# Fitting a nanobody to a strand and helix of thymidylate synthase

An exposed strand lying beside a helix poses a mixed chemical problem. The strand's backbone offers hydrogen bonds, nearby leucines present an oily surface, and the surrounding amides and charges need either water or a polar partner. Here such a site belongs to a bacterial protein annotated as thymidylate synthase, possibly a single domain of it.

Target sequence: MEKLDFLSLKASDLKHLKIVVSKDQIFRDLSDETVILHLGTGLYCGLNEVGAIVWAQIKESMSIQGILDMLLKEYDVDPEQCRLDLLKLLQQLADNDLIEIVNEKDS

Starting nanobody: QLQLVESGGGLVQAGGSLRLSCTASGSGYNMGWFRQGPGKEREFVAVINDLGIIQYYVDSVKGRFTISRDNAKNTLYLQMNSLKSEDTAVYYCAASKYFTTDYFDYWGKGTRVTVSS

Predicted starting complex, target first:
């Protein structure tokens, strides 16, 4: 599968695309942050509070629209800026092999 | 065209703490810290994405160093705790439009950290 350009997605695409955790990830939760150990790289990853909330939704295999709807419900933020920031965050997670995209129409 | 200015380096005893700062002349960049110890090649230390949400660290600084940023001030930080003599290096601020550990487009001049026994 070629990696998707998240920032080019249209609003209609957000309802059909699901985000899942990559199969080879190992992670641990810490009290003030989530730590994700990327196997075989010699690096470790931290997420802040907002990142940990988004990651929890990804572990539930939520659609991009579902994650956005949750963020807009929990935070008093500009909807368009929130959408752009979410898409950028997802792109960065995907570029680092932490998540994968699944089309809901495909099995 | 992006300018990065580090500060906060100095002499500190082993076990001590030091906080580095890097002020950027622009916004919207993923930012990181690299270091070069005596006789060594420059190595990756930590990176934080443009939103301040995701951080990566090299294993050798796990639990001792914390990268953070204040986007209102265009300032990047590295909190260094439990310093060891092996942390002695020139520390460089770096920035990129891409969130990566490997290649950065913009670099500061560096700030020297010396950890004494």
């Amino acid at each position: 599968m070629e990696k998707l350009d998240f920032l080019s997605l249209k609003a209609s695409d957000l309802k059909h695309l699901k985000i899942v955790v990559s199969k080879d990830q190992i992670f641990r939760d810490l009290s003030d942050e989530t730590v994700i150990l990327h196997l075989g790289t010699g690096l470790y990853c931290g997420l802040n509070e907002v990142g940990a909330i988004v990651w929890a939704q990804i572990k539930e295999s939520m659609s991009i629209q579902g994650i956005l709807d949750m963020l807009l419900k929990e935070y008093d933020v500009d909807p368009e800026q929130c959408r752009l920031d979410l898409l950028k965050l997802l792109q960065q997670l995907a570029d680092n092999d932490l998540i994968e995209i699944v089309n809901e129409k495909d099995s | 065209q992006l300018q990065l200015v580090e500060s906060g380096g100095g002499l500190v005893q082993a076990g001590g703490s030091l906080r580095l700062s890097c002020t950027a002349s622009g916004s919207g960049y993923n930012m990181g810290w690299f270091r070069q110890g005596p006789g060594k090649e420059r190595e990756f230390v930590a990176v934080i994405n443009d939103l301040g949400i995701i951080q990566y660290y090299v294993d050798s600084v796990k639990g001792r160093f914390t990268i953070s940023r204040d986007n209102a001030k265009n300032t990047l930080y590295l909190q260094m705790n439990s310093l060891k003599s092996e942390d002695t290096a020139v520390y460089y601020c770096a920035a990129s439009k891409y969130f990566t550990t490997d290649y950065f487009d913009y670099w500061g001049k560096g700030t020297r950290v010396t950890v004494s026994s």

All structures here are computer models, and every effect on binding is predicted from them, not measured. Residues are numbered sequentially along each chain, without an antibody numbering scheme.

In the starting design, binder Ile53, Gln55 and Tyr57 form backbone hydrogen bonds with target Asn48, Gly46 and Tyr44, respectively. Each variant is made from, and compared with, the current lead, meaning the best nanobody so far.

## The CDR2 loop and adjoining strand

What happens on changing Leu51 to His in the binder's CDR2 loop? Predicted affinity falls. Leucine rests against Asp85 on the target helix, whereas the histidine variant has no reliable placement. A rigid, polar ring may fit this spot less well, but the contacts do not establish a cause.

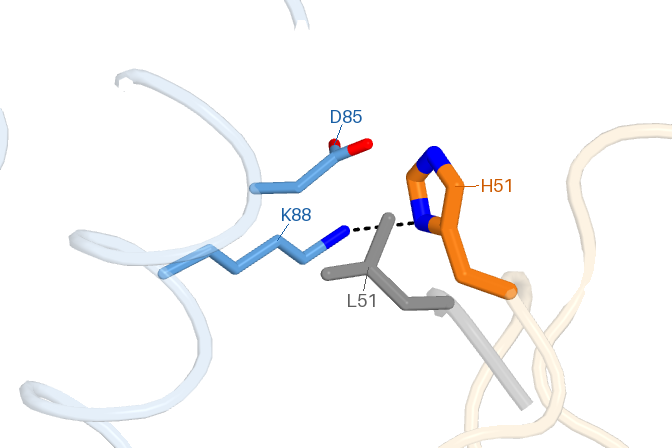
Leu51 to His near target Asp85 and Lys88, with the old side chain in gray, the new one in orange and target residues in blue. These views use one predicted model apiece and draw its polar contacts as dashes; the text counts only contacts that most of the models share.

How does the binder fare with Leu51 to Glu and Ile54 to Trp together? It is predicted to bind much more weakly. Ile54 nestles among target Leu47, Leu89, Gln92 and Leu93, where an indole may be too bulky, and glutamate would bring a negative charge toward target Asp85. The modelled complex is uncertain, and neither substitution can be singled out.

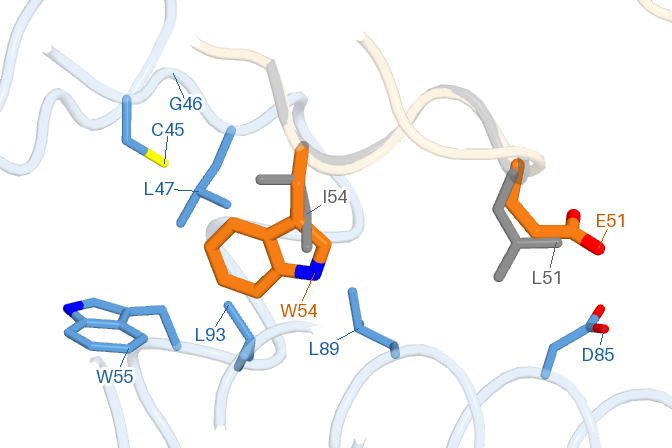
Leu51 to Glu and Ile54 to Trp, overlaid on the lead's pose, with target Leu47, Asp85, Leu89 and Leu93.

What about Ile54 to Val with Gln55 to Leu? Predicted affinity decreases sharply, and no dependable binding arrangement emerges. Valine is one carbon smaller and could leave a gap among the target leucines. Gln55 both lies against target Gly46 and bonds to it through the backbone. Leucine could in principle keep that bond, so the contacts do not show what it costs.

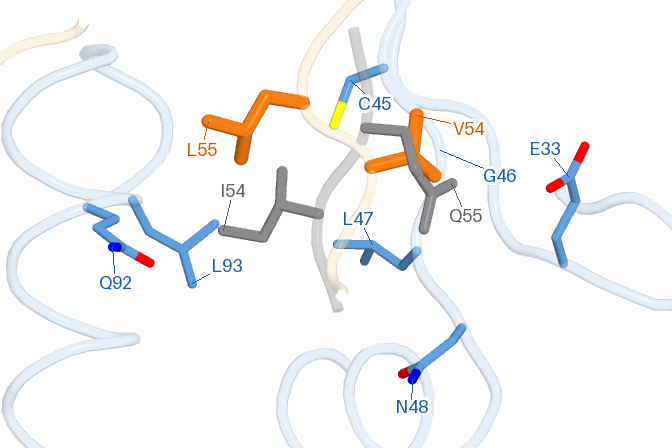
Ile54 to Val and Gln55 to Leu, overlaid on the lead's pose, with target Gly46, Leu47, Gln92 and Leu93.

What does Asn49 to Gln do? Predicted affinity is essentially unchanged, and the substitution is not kept. Either amide touches target Gln92 and hydrogen-bonds to it, so the extra methylene seems tolerated. Neighboring binder Asp50 loses its own hydrogen bond to that glutamine, with little apparent net cost.

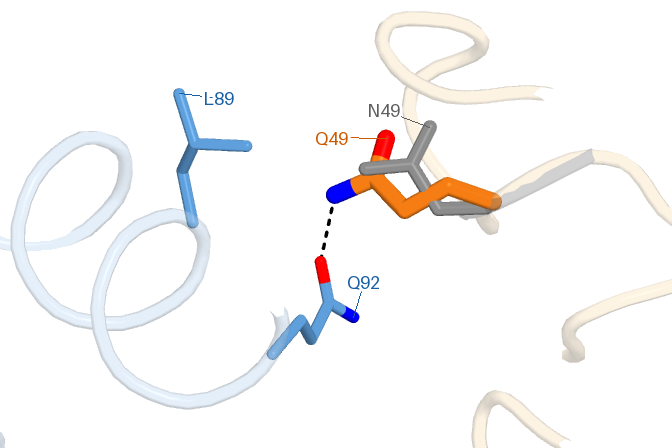
Asn49 to Gln beside target Leu89 and Gln92.

And the same lengthening next door, Asp50 to Glu? Predicted affinity is far lower. Aspartate forms a salt bridge with target Lys88 and a hydrogen bond with target Gln92, while the glutamate variant cannot be placed with confidence. Since the charge is preserved, reach and geometry probably matter here.

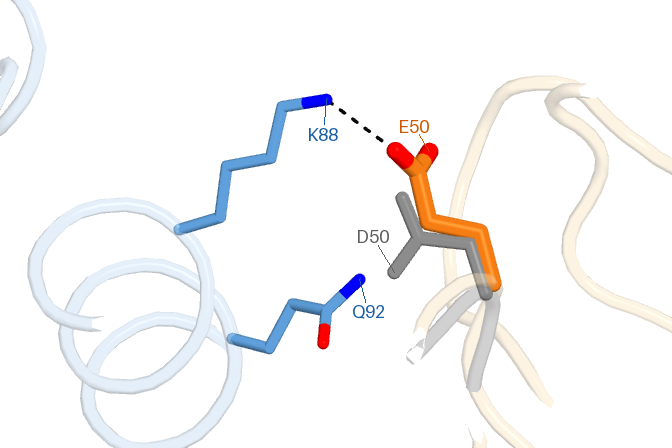
Asp50 to Glu beside target Lys88 and Gln92.

## The paired strands and neighboring CDR3

What follows from Gln55 to Leu together with Phe99 to Leu in CDR3? The pair is predicted to diminish binding greatly. In the current lead, Gln55 meets target Gly46 and Phe99 leans on target Gln92, so contacts with both strand and helix are at stake. With no trustworthy structure for the variant, the loss cannot be divided between them.

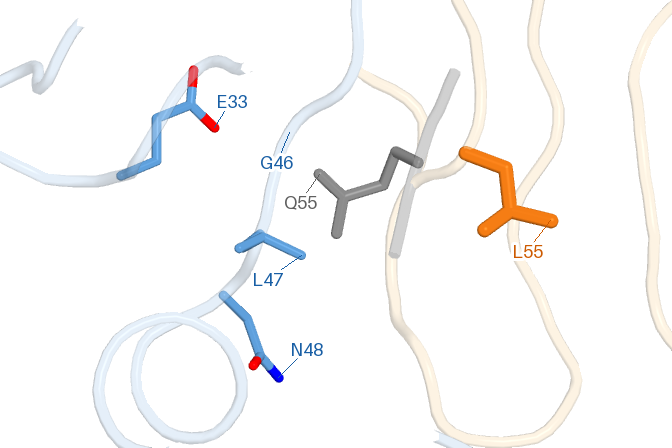
Gln55 to Leu, overlaid on the lead's pose, with target Glu33, Gly46, Leu47 and Asn48.

How does Ile53 to Ser compare? This variant is predicted to bind more weakly, and its position on the target is unclear. Besides its backbone bond, isoleucine presses its side chain against target Asn48 and Leu89. Small, polar serine has the same backbone groups but probably cannot replace that packing.

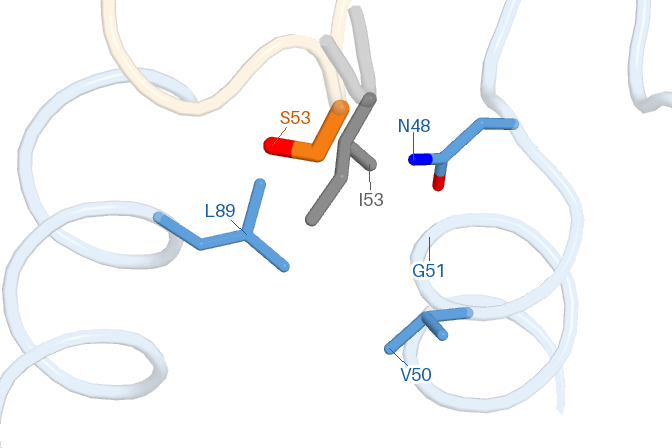
Ile53 to Ser among target Asn48, Val50, Gly51 and Leu89.

What is the effect of Tyr56 to Ser plus Phe99 to Ser? Predicted affinity falls steeply. Tyr56 covers target Cys45, Asn96 and Leu98, and Phe99 covers target Gln92. The variant has no well-defined fit, plausibly because two serines supply so little of the surface that the rings provide, though their separate effects are unknown.

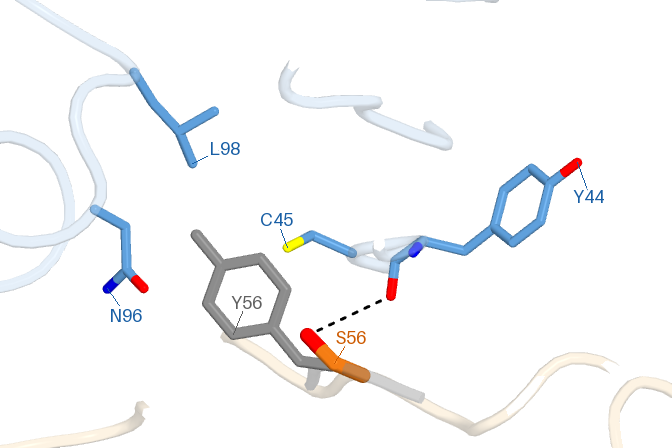
Tyr56 to Ser with target Tyr44, Cys45, Asn96 and Leu98.

What if Ile54 to Val is combined with Gln55 to Pro? Predicted affinity is again much lower, so the starting design remains the current lead. Proline lacks a backbone NH and restricts the chain, which could disrupt pairing with target Gly46, while valine may loosen contact with the target leucines. The model is too uncertain to confirm either idea.

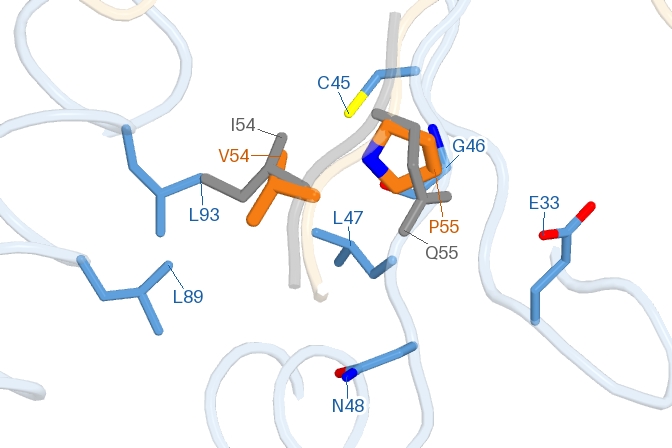
Ile54 to Val and Gln55 to Pro, overlaid on the lead's pose, with target Gly46, Leu47, Leu89 and Leu93.

What comes of Tyr56 to Trp? Predicted affinity rises, and this variant becomes the current lead. Tryptophan keeps tyrosine's contacts with target Cys45, Asn96 and Leu98, extends to target His38, Leu43 and Tyr44, and adds a hydrogen bond to Asn96. A broad ring system bearing an NH appears to suit this partly oily, partly polar patch. Binder Gln55 loses its packing against target Gly46 but keeps the backbone bond.

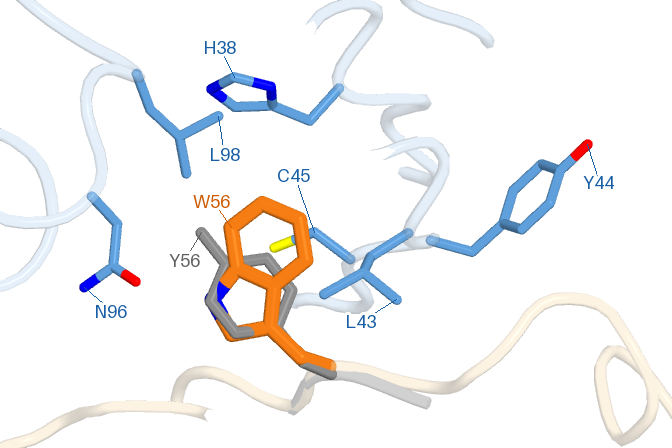
Tyr56 to Trp with target His38, Leu43, Tyr44, Cys45, Asn96 and Leu98.

From this new lead, what do Trp56 to Arg and Phe99 to Tyr bring? Predicted affinity decreases greatly, with no credible placement of the binder. Arginine offers a flexible, charged chain where the indole covers target Leu43, Cys45 and Leu98, and tyrosine adds a hydroxyl to the ring beside target Gln92. Either could be responsible.

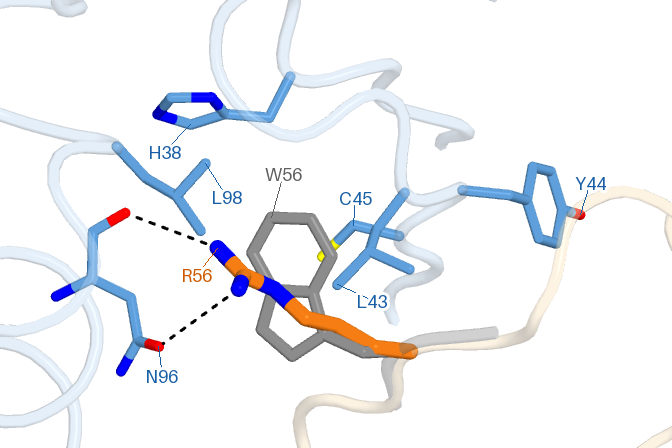
Trp56 to Arg with target His38, Leu43, Tyr44, Cys45, Asn96 and Leu98.

## The helix face and its borders

How does Asp50 to Tyr turn out? The variant is predicted to bind far more weakly. A neutral ring cannot reproduce the salt bridge to target Lys88, and no replacement contacts can be reliably assigned. Taken with the glutamate result, this suggests that the position needs a side chain that is short and probably also acidic.

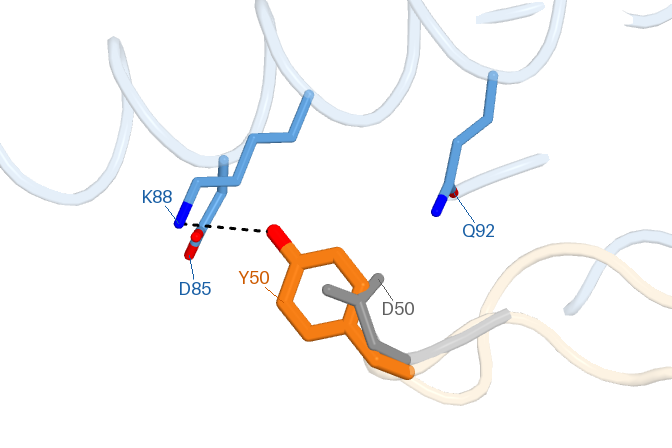
Asp50 to Tyr near target Asp85, Lys88 and Gln92.

What happens with Trp56 to Tyr alongside Lys97 to Arg? Predicted affinity is lower. Tyrosine touches target Leu39, Leu43, Cys45 and Asn96, but lacks tryptophan's hydrogen bond and its contacts with target His38, Tyr44 and Leu98. Binder Thr101 also loses contact with target Leu43. Neither lysine nor arginine at position 97 engages the target consistently, so the smaller ring is the likelier cause, in keeping with the earlier single substitution at 56.

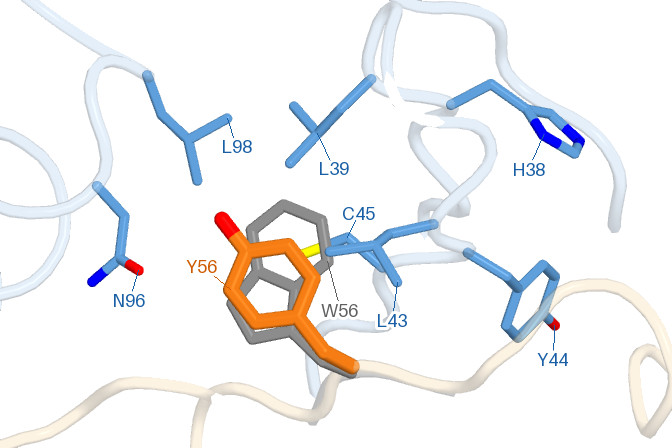
Trp56 to Tyr with target His38, Leu39, Leu43, Tyr44, Cys45, Asn96 and Leu98.

What does Phe99 to Ile do on its own? It is predicted to diminish binding severely. The phenyl ring lies against target Gln92, whereas the isoleucine variant finds no convincing fit. Both side chains are hydrophobic, so the ring's size or flat shape is probably what counts.

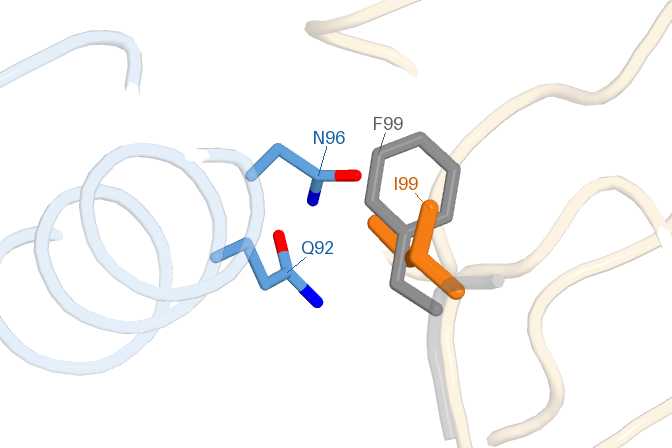
Phe99 to Ile beside target Gln92 and Asn96.

How does the design respond to Ile53 to Asn? Predicted affinity falls a long way, and the binding geometry becomes uncertain. Asparagine is nearer to isoleucine in size than serine is, but it would put a polar amide against target Leu89. The two results together suggest a need for nonpolar packing here.

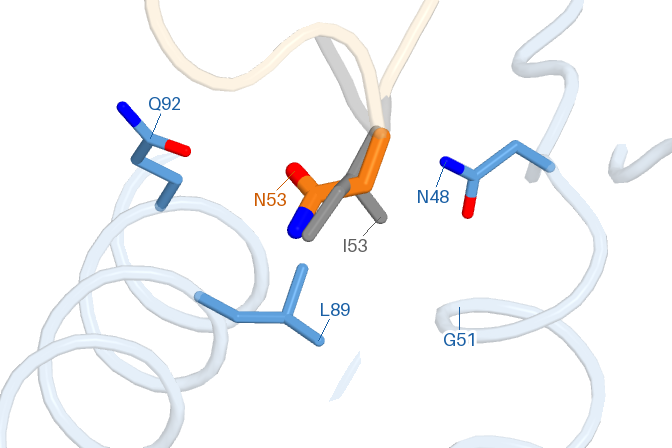
Ile53 to Asn among target Asn48, Gly51, Leu89 and Gln92.

And Phe99 to Val? Predicted affinity is much lower. Valine still reaches target Gln92, but binder Trp56 loses its contacts with target His38, Leu43 and Tyr44. Phe99 may therefore help hold the interface in an arrangement that lets the tryptophan settle fully, a role that isoleucine might also fail to fill.

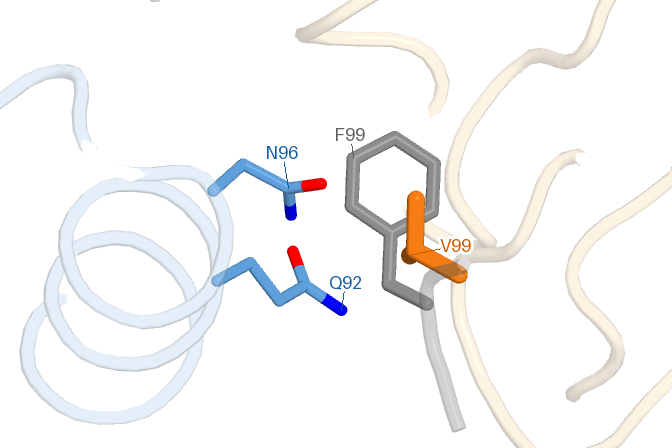
Phe99 to Val beside target Gln92 and Asn96.

What results from Asn30 to Arg in CDR1 with Phe99 to Tyr? The nanobody is predicted to bind much more weakly, and its placement is unresolved. Both original residues meet target Gln92, Asn30 by a hydrogen bond and Phe99 by packing. A long arginine or an added hydroxyl could crowd that spot, but neither is tested alone.

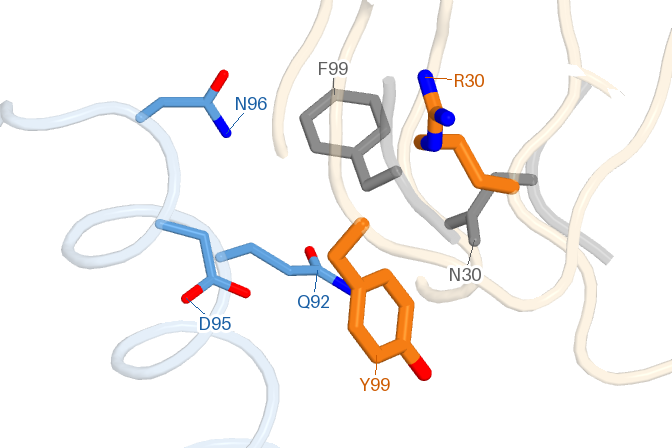
Asn30 to Arg and Phe99 to Tyr near target Gln92, Asp95 and Asn96.

Where do Ile54 to Thr and Phe99 to Val take the design? Predicted affinity decreases sharply. Threonine would introduce a hydroxyl where isoleucine meets target Leu47, Leu89 and Leu93, although no reliable structure shows the result. Valine at 99 already causes a large predicted loss alone, so this variant says little about threonine.

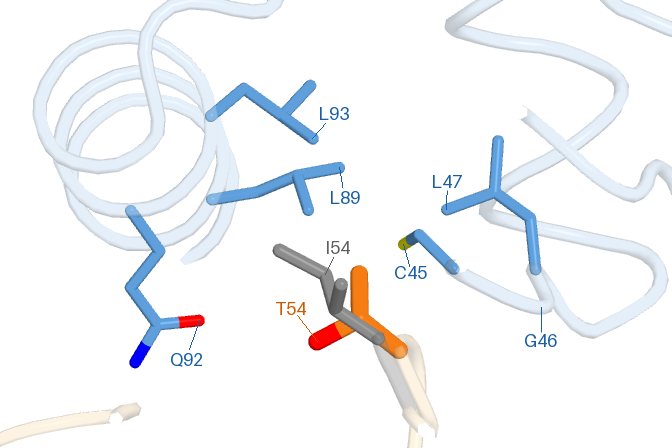
Ile54 to Thr with target Leu47, Leu89, Gln92 and Leu93.

What happens when Leu51 to Glu is paired with Thr101 to Trp? Predicted affinity increases greatly, and both substitutions pass into the current lead. Threonine in CDR3 touches only target Leu43, whereas tryptophan spans target Thr41, Leu43 and Asn96, adjoining the patch under binder Trp56. Glu51 trades leucine's packing on target Asp85 for a close approach of like charges, which is normally unfavorable. The wider aromatic contact is thus the more plausible source of the gain, but no variant isolates either substitution.

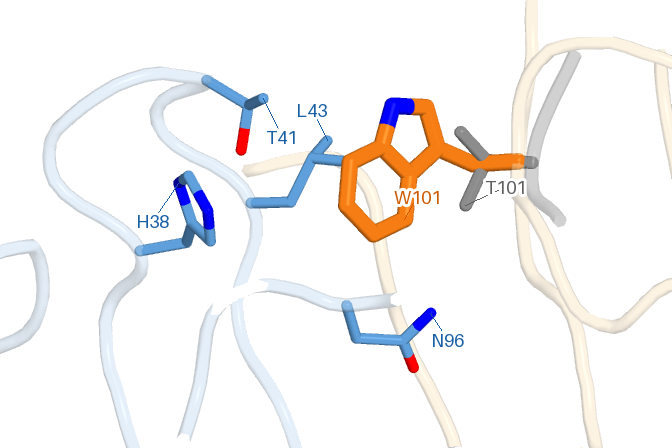
Thr101 to Trp with target His38, Thr41, Leu43 and Asn96.

## The whole interface

The best design overall carries Leu51 to Glu, Tyr56 to Trp and Thr101 to Trp. It is predicted to bind far more tightly than the starting nanobody, and its interface is modelled with confidence.

Final sequence: QLQLVESGGGLVQAGGSLRLSCTASGSGYNMGWFRQGPGKEREFVAVINDEGIIQWYVDSVKGRFTISRDNAKNTLYLQMNSLKSEDTAVYYCAASKYFTWDYFDYWGKGTRVTVSS

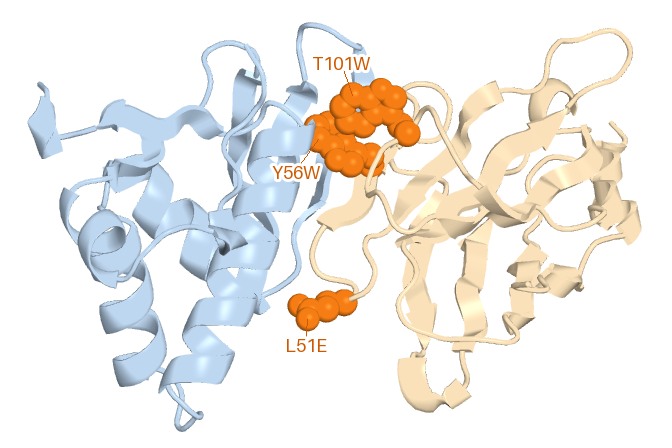
The final complex, with the target in pale blue, the binder in pale orange and the side chains that differ from the start as orange spheres.

The predictions favor a binder strand whose backbone at positions 53, 55 and 57 pairs with target Asn48, Gly46 and Tyr44. Along it, they favor nonpolar isoleucine at 53 against target Leu89. Isoleucine at 54, among the target leucines, also seems worth keeping, though its replacements are tested only in pairs.

Around target Leu43, Gln92 and Asn96, the preference is for large aromatic side chains: tryptophan at binder position 56, phenylalanine at 99 and probably tryptophan at 101. At the polar border, the models favor aspartate at 50 for target Lys88 and accept either amide at 49 for target Gln92. Glutamate at 51 is compatible with the best design, but its own contribution is unknown.

The predictions argue against polar residues at 53, longer side chains at 50, histidine at 51 and branched aliphatic residues at 99. With less certainty, because other substitutions accompany them, they also discourage leucine or proline at 55, serine or arginine at 56, and arginine at 30.